Interviewer: The target is bacterial 8-oxo-dGTP diphosphatase, with this sequence: MIHVSAAIIKKETGEILICQRGAGGVCEYLWEFPGGKLEPGETSEECLLRECREELGIEIMVQELFAQTTYAYPEITIAFSFFRAKLIQGEPKAEVHESIKWVLPVELKFYEFCPADVAVVERLLVNQ
The starting antibody's heavy and light variable domains, each numbered sequentially from its first residue, are: VH: QVQLVESGAEVKKPGSSVKVSCKASGGSFRSLIISWVRQAPGQGPEWMGGIYPSLGYTKYAPKFQGRVTITADDFAGTVYMELSSLRSEDTAMYYCAKRTRTRKGGYLDVWGKGTTVTVSS VL: QSVLTQPPSVSAAPGQKVTISCSGSSSIMGHFSLSWYQQLPGTAPKLLIYDNNKRPSGIPDRFSGSKSGTSATLGITGLQTGDEADYYCGTRPEGVSGYMVFGGGTKLTVL

Folding the sequences together gives this model.
Amino acid sequence: MIHVSAAIIKKETGEILICQRGAGGVCEYLWEFPGGKLEPGETSEECLLRECREELGIEIMVQELFAQTTYAYPEITIAFSFFRAKLIQGEPKAEVHESIKWVLPVELKFYEFCPADVAVVERLLVNQ
Amino acid sequence: QVQLVESGAEVKKPGSSVKVSCKASGGSFRSLIISWVRQAPGQGPEWMGGIYPSLGYTKYAPKFQGRVTITADDFAGTVYMELSSLRSEDTAMYYCAKRTRTRKGGYLDVWGKGTTVTVSS
Amino acid sequence: QSVLTQPPSVSAAPGQKVTISCSGSSSIMGHFSLSWYQQLPGTAPKLLIYDNNKRPSGIPDRFSGSKSGTSATLGITGLQTGDEADYYCGTRPEGVSGYMVFGGGTKLTVL
């Protein structure tokens, strides 16, 4: 089983960062929360800090666990941990992603998400 | 080029179930996104649901939730749609179609020829 | 009833131009791109226009599309008797899952 951590990054305006996957691959053009696979010996928080620096060029403060879910792809099951986070420094850049956006929680309904993220998005639409 | 072929026409009694197959060829089956769309006589198309075989993910239109099941067999290159508790209103042409995703949504670019399901006593 | 509204029919003579409208609420049409489908008598629907205004390979440029806000238009110039068909708009409404919805269709008669 693979472990992935993802961050629900909020800035002071209340907007949440979402990222669009590029062409190719299983979630082509679908939206997701930023994150990645844990490396050996890495905590979820260390993973999120590394991934945000590498893929987005930002510094975040990881906060509480928001949700855990498991998604069974045909070939592998992935365990996801979604953490709330705050943007501390930097402006995110779409160097890896097809697109990135800051959106209010109510705006999440304008985006099609990877299946693993759907339940988290639905919870955010209700709870903010 | 991707080609889609549905199974043959069926006549069913009310209350029974029907399972229609859609054989896909001419591409990578795992990369396909297949929708099922029906069309009653004299009416427009009605999206029933879709399957993303590479993601193991299905989605159903709310109207059909609980009555429709869409599955895939990767080895056979085939998608199935099963509609249960049939009524006369389910008499329609049933199509499978390939969805292409884009940054702005998506569209159905390849359609099968369709198959008729007739529900009568 | 369809959540996308189209006129039930339009007609024109060979060589003329027609337009076919498609409209809906902002939650249905306000965010994602729209496609058009042609259904010739006795056949399956066929993609005619995608991403509001783009033609697939093999579709002649006398077919055109546009979309503004919650309204879309299919234009057909130089009408031919072979254009006599049903025409449907289709789009994805807002929401986290990939639904599709279609219009009720417009029957084009070439007189």
Every structure and every outcome we discuss is computed; none of it comes from a measured affinity. First change: H31W in the light chain. Does it weaken or strengthen predicted binding to the target?

Designer: It weakens it, and the predicted drop is large. H31 sits in the first light-chain CDR loop and packs against the target's F110. With W31, the model doesn't settle on a placement it trusts, so there are no new contacts to read. Tryptophan is aromatic and could in principle suit F110, so the contacts don't explain this result. The starting design remains the best design so far.

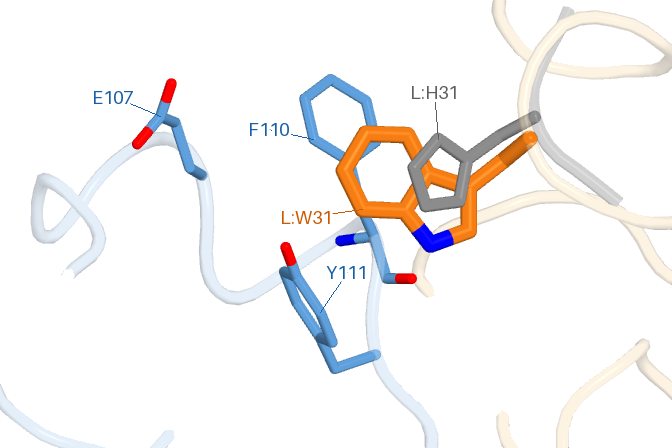
Light H31W laid onto the earlier design's pose, near target residues E107, F110 and Y111, with the old side chain in gray, the new one in orange and the target's residues in blue. Dashes in these pictures mark polar contacts in a single prediction; some don't hold up in repeat predictions, and the text doesn't count them.

Interviewer: Next, R101I in the heavy chain, on that same starting design. Does the antibody bind the target better with it, by prediction?

Designer: Yes, better. R101 is in the third heavy-chain CDR loop. Its side chain hydrogen-bonds to the target's backbone at V26 and E28, and it also lies against L30. I101 gives up those hydrogen bonds but keeps the contact with L30, where heavy Y52 now joins it. Y52 loses its own hydrogen bond to the target's E112 in the process. So the variant has fewer polar contacts and more nonpolar ones. My inference is that isoleucine, being uncharged and greasy, is a better partner for a leucine than arginine is. This variant becomes the best design so far.

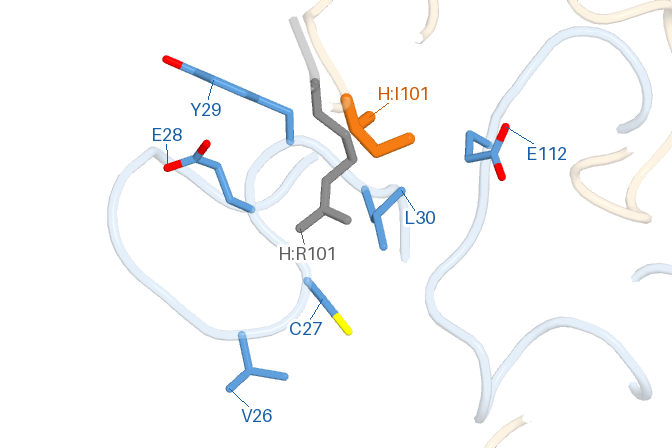
Heavy R101I with target residues V26, C27, E28, Y29, L30 and E112.

Interviewer: Now back to light position 31, this time with H31F. Explain what that does to predicted binding.

Designer: It impairs it, again by a large predicted margin. The starting point is the same: H31 resting on the target's F110. Phenylalanine would put one aromatic ring near another, which sounds reasonable on paper, yet the model finds no arrangement it can stand behind. Without a reliable structure, I can't say what goes wrong. The R101I variant stays the best design so far.

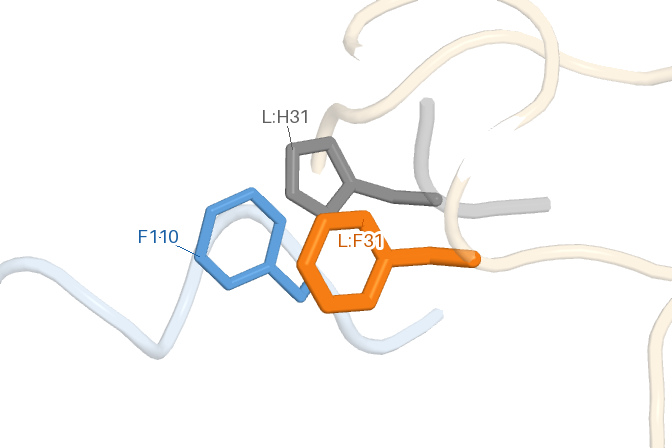
Light H31F with target residue F110.

Interviewer: Then E94P in the light chain. Does it weaken or strengthen predicted binding?

Designer: It strengthens it. E94 is in the third light-chain CDR loop, where it forms a salt bridge with the target's K109 and packs against both K109 and F110. P94 can't form the salt bridge, but it still packs on both residues. Elsewhere, heavy R103 gains packing on the target's E98. One plausible reading is that the nonpolar contact with F110 counts for more here than the charge pair with K109. The variant carrying E94P is now the best design so far.

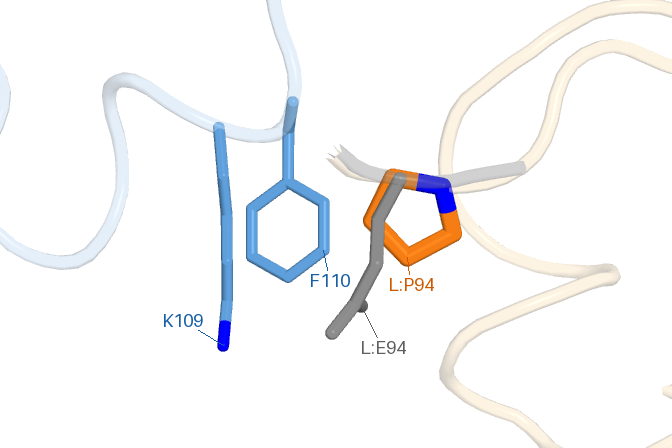
Light E94P with target residues K109 and F110.

Interviewer: Next is a variant with three changes: P53K in the heavy chain, plus H31W and P93A in the light chain. Does the antibody bind better with them, by prediction?

Designer: Yes, better. W31 now packs on the target's F110 and Y111, where H31 touched only F110. K53, in the second heavy-chain CDR loop, comes only marginally near P74, and position 93 has no steady contact before or after. Nearby, heavy L55 reaches C27, and the backbones of L55 and G56 both hydrogen-bond to the target's Y71. Against that, heavy K59 loses a salt bridge with E122, and light F32 loses its packing on Y111.

Interviewer: But H31W did badly before.

Designer: It did, on the starting design. Here it sits alongside R101I, E94P and two further changes, so its surroundings differ. The wider aromatic contact may help, but the three changes came together and none can take the credit alone. All three are carried forward in the best design so far.

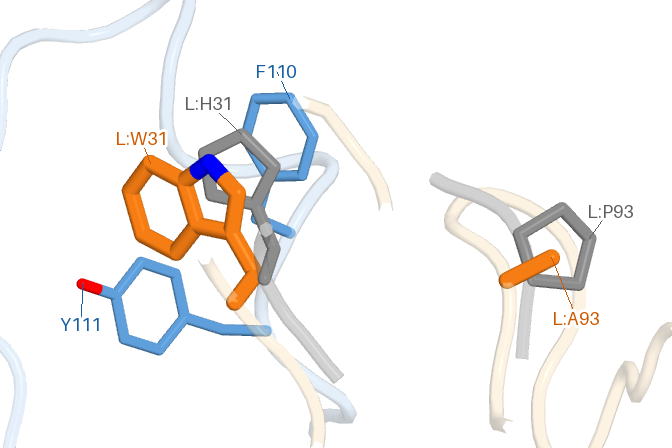
Light H31W and P93A with target residues F110 and Y111.

Interviewer: Another triple: heavy G56Q, heavy R99V and light P94G. Explain what they do to predicted binding.

Designer: Together they impair it, and the predicted loss is large. Beforehand, the backbone of G56 hydrogen-bonds to the target's Y71, R99 forms a salt bridge with E112, and P94 packs on F110. The variant's placement is too uncertain to show what replaces those contacts. Valine has no charge to offer E112, which may be part of the problem, but the changes can't be separated. The best design so far is unchanged.

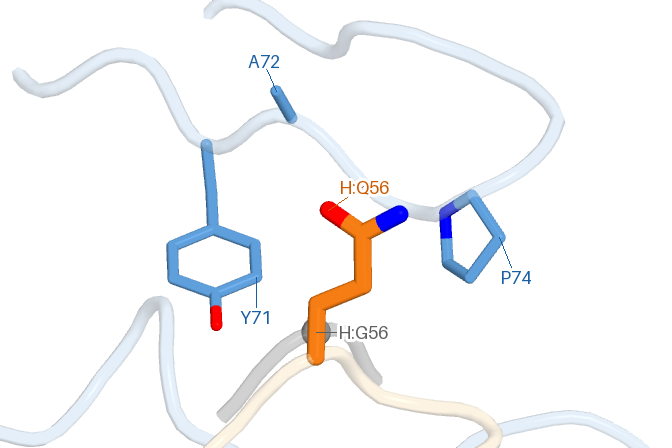
Heavy G56Q with target residues Y71, A72 and P74.

Interviewer: Two heavy-chain changes now, G56W and R103L. Do they weaken or strengthen predicted binding?

Designer: They weaken it, heavily. R103 is busy in the best design so far: it packs on the target's Y29 and E98, forms a salt bridge with E98, and hydrogen-bonds to Q20 through its backbone. Leucine could still offer nonpolar contact, but it can't pair with the negative charge on E98. That is a likely cost, though G56W changes a second contact point and the model offers no dependable structure. The variant is dropped.

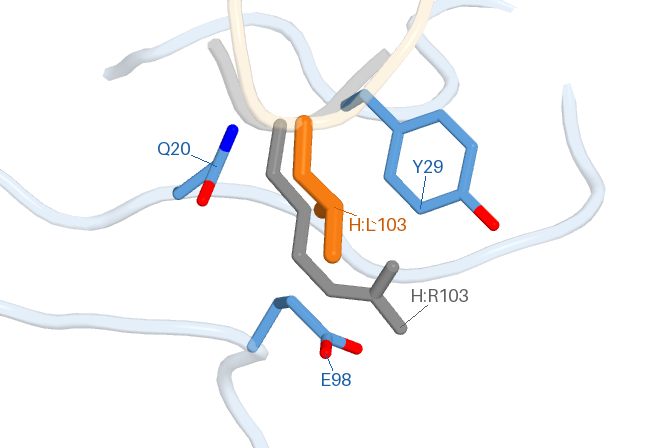
Heavy R103L with target residues Q20, Y29 and E98.

Interviewer: Next, heavy T102W with light R92N and G95Y. Does the antibody bind better with these three, by prediction?

Designer: No, much worse. R92 packs on the target's E112 and forms a salt bridge with it. T102 only skirts Q20 and Y29, and G95 lies just within reach of K109. Asparagine is neutral, so the charge pairing with E112 must go, while tryptophan and tyrosine add a lot of bulk. Either could hurt, but no trustworthy pose emerges to tell them apart. The best design so far stands.

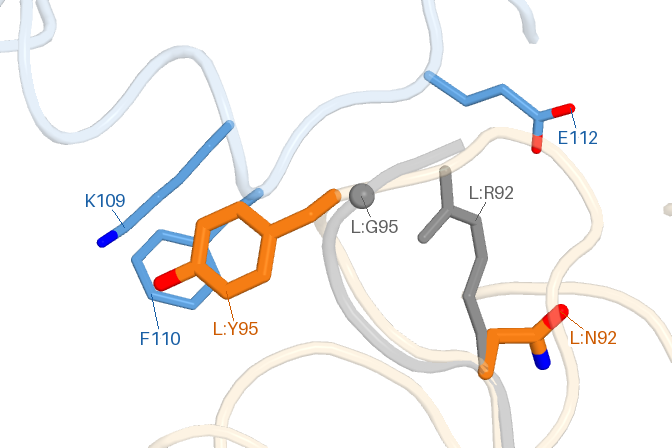
Light G95Y and R92N laid onto the earlier design's pose, with target residues K109, F110 and E112.

Interviewer: A single change in the light chain: W31M. Explain what it does to predicted binding.

Designer: It leaves it about the same. M31 packs on the target's F110 and Y111, just as W31 does. Both side chains are large and mostly nonpolar, which probably explains why they are interchangeable here. With no gain, W31 stays in the best design so far.

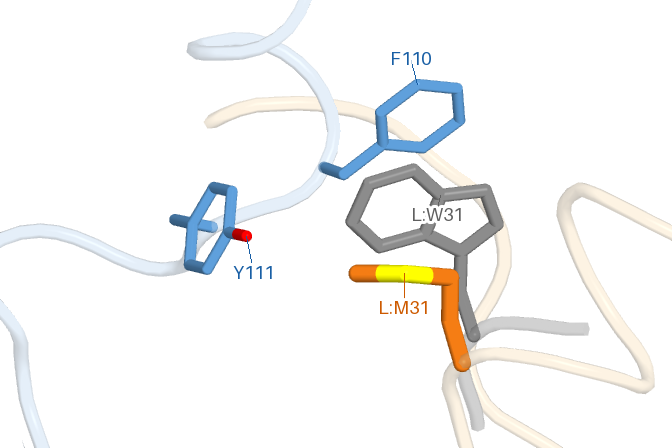
Light W31M with target residues F110 and Y111.

Interviewer: Now heavy L55W together with light S97Y. Do they weaken or strengthen predicted binding?

Designer: They weaken it. L55 packs on the target's C27, Y73 and P115, and its backbone hydrogen-bonds to Y71. W55 touches more, adding V26, Y71, F80 and A116, but the backbone hydrogen bonds from positions 55 and 56 to Y71 disappear. So does heavy R30's salt bridge with E75. Y97 loses the packing that S97 had on E112. There are gains too: heavy Y52 packs on P115, Y57 on V118, and K59 pairs with E122. Perhaps tryptophan's size disturbs the surrounding loop, though S97Y may share the blame. The best design so far is kept.

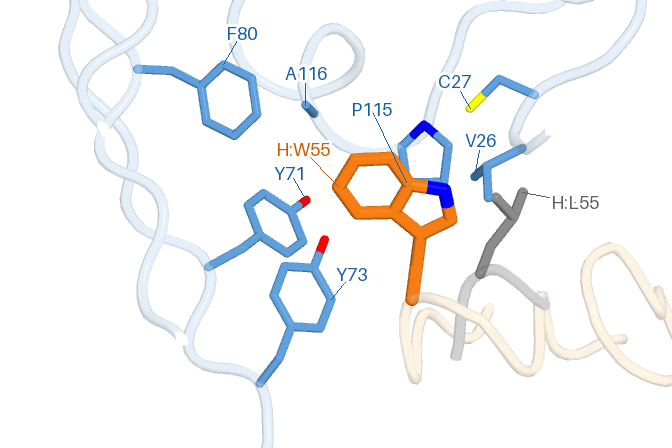
Heavy L55W with target residues V26, C27, Y71, Y73, F80, P115 and A116.

Interviewer: What about heavy L55F and G56V with light G98P? Does the antibody bind better with them, by prediction?

Designer: No, worse. F55 also packs more widely than leucine, adding V26 and Y71, yet the backbone hydrogen bonds to Y71 are lost again, and V56 has no steady contact. Light G98 trades a backbone hydrogen bond to E112 for packing by P98. Heavy R30 loses its salt bridge with E75, while Y57 gains V118 and K59 gains E122. The lost hydrogen bonds may outweigh the added packing, but three changes at once leave that open. L55, G56 and G98 all stay.

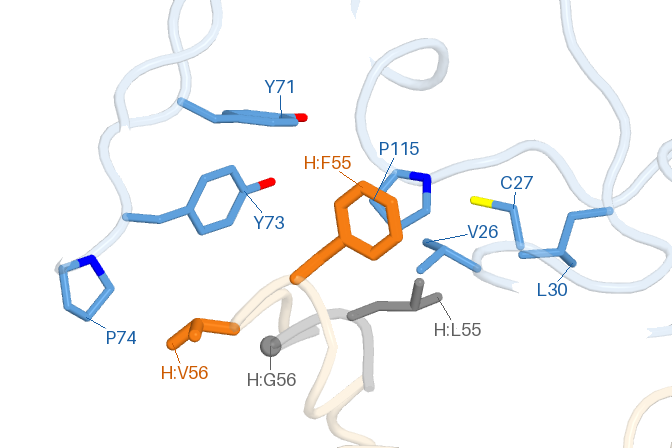
Heavy L55F and G56V with target residues V26, C27, L30, Y71, Y73, P74 and P115.

Interviewer: Then L55Q alone in the heavy chain. Explain what it does to predicted binding.

Designer: It impairs it, by a large margin. Q55 still packs on C27, Y73 and P115, but the backbone hydrogen bonds to Y71 from positions 55 and 56 are gone, as is light S27's packing on F110. Heavy Y57 gains V118. Because this is a single change, the loss belongs to it. A likely reason is that glutamine's polar end is a poor match for a mostly nonpolar patch. L55 remains in the best design so far.

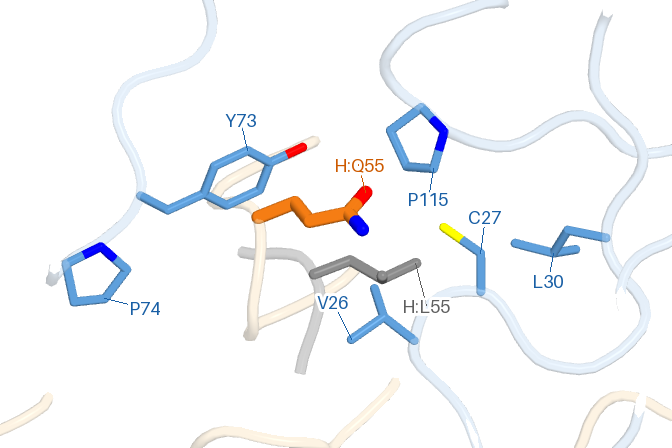
Heavy L55Q with target residues V26, C27, L30, Y73, P74 and P115.

Interviewer: Another single change: heavy R99G. Does it weaken or strengthen predicted binding?

Designer: It weakens it, and badly. R99 forms a salt bridge with the target's E112. G99 has no side chain to replace it and makes no steady contact. The whole predicted pose shifts, and heavy R30's salt bridge with E75, Y52's hydrogen bond to E112 and light S27's packing on F110 all go. Losing the positive charge opposite E112 is the simplest explanation. R99 stays.

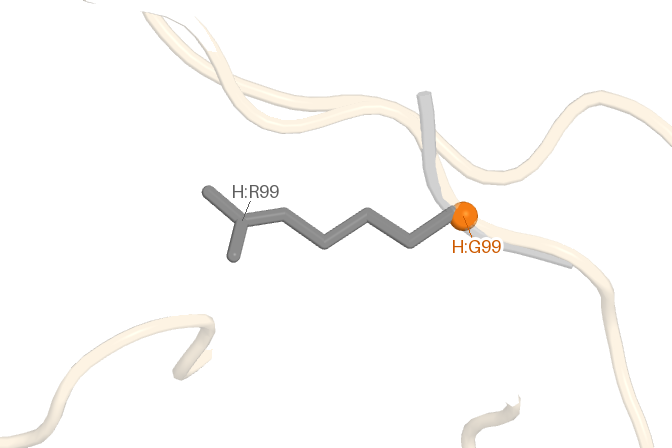
Heavy R99G, with the old binder laid onto the new pose and no target residue close enough to be drawn.

Interviewer: And S54A with T58I, both in the heavy chain. Does the antibody bind better with them, by prediction?

Designer: Yes, better. The contacts don't show why. Position 54 stays at the edge of the target's P74 with either residue, and position 58 has no steady contact before or after. Nor can the two changes be told apart. Both are carried forward as the new best design so far.

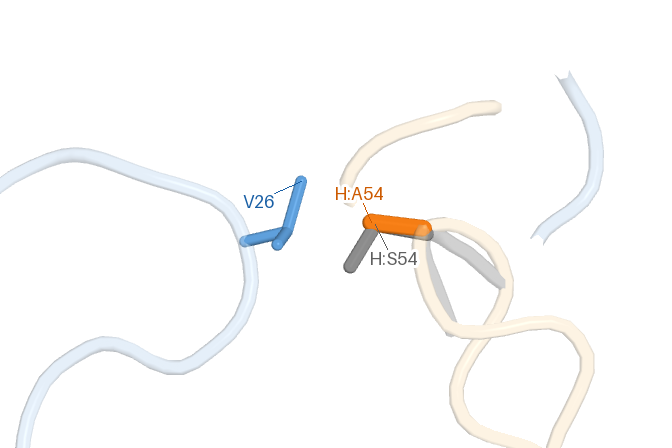
Heavy S54A with target residue V26.

Interviewer: So which design finishes best?

Designer: That last one, predicted to be far better than the start. It combines heavy P53K, S54A, T58I and R101I with light H31W, P93A and E94P.
Its heavy and light sequences are: VH: QVQLVESGAEVKKPGSSVKVSCKASGGSFRSLIISWVRQAPGQGPEWMGGIYKALGYIKYAPKFQGRVTITADDFAGTVYMELSSLRSEDTAMYYCAKRTITRKGGYLDVWGKGTTVTVSS VL: QSVLTQPPSVSAAPGQKVTISCSGSSSIMGWFSLSWYQQLPGTAPKLLIYDNNKRPSGIPDRFSGSKSGTSATLGITGLQTGDEADYYCGTRAPGVSGYMVFGGGTKLTVL

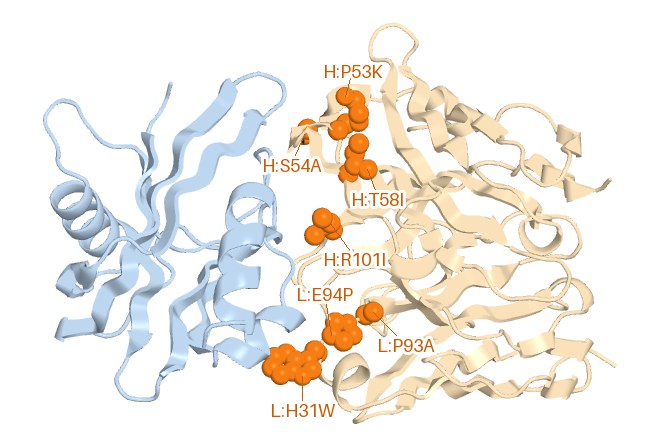
The whole final complex, with the target in pale blue, the binder in pale orange and the side chains that differ from the start as orange spheres.

Interviewer: What does this target want from a binder?

Designer: The predictions favor positive charge facing E112. Heavy R99 is the clearest case, since glycine alone there is very costly. Light R92 does a similar job, and heavy R103 pairs with E98, but their replacements were only tried alongside other changes.

Around C27, Y73 and P115, they favor leucine at heavy 55. Polar glutamine is clearly poor; phenylalanine and tryptophan also lose, though in company. Next to it, G56 is best left alone: glutamine, tryptophan and valine all appear in losing variants, never by themselves.

Near F110, a proline at light 94 beats glutamate. At light 31, tryptophan and methionine do equally well in the improved design, but tryptophan and phenylalanine both fail in earlier ones, so that choice depends on its surroundings. At heavy 101, near L30, isoleucine beats arginine.

What to avoid, then, is removing the charge opposite E112, putting a polar side chain at heavy 55, or assuming that more contact means better binding.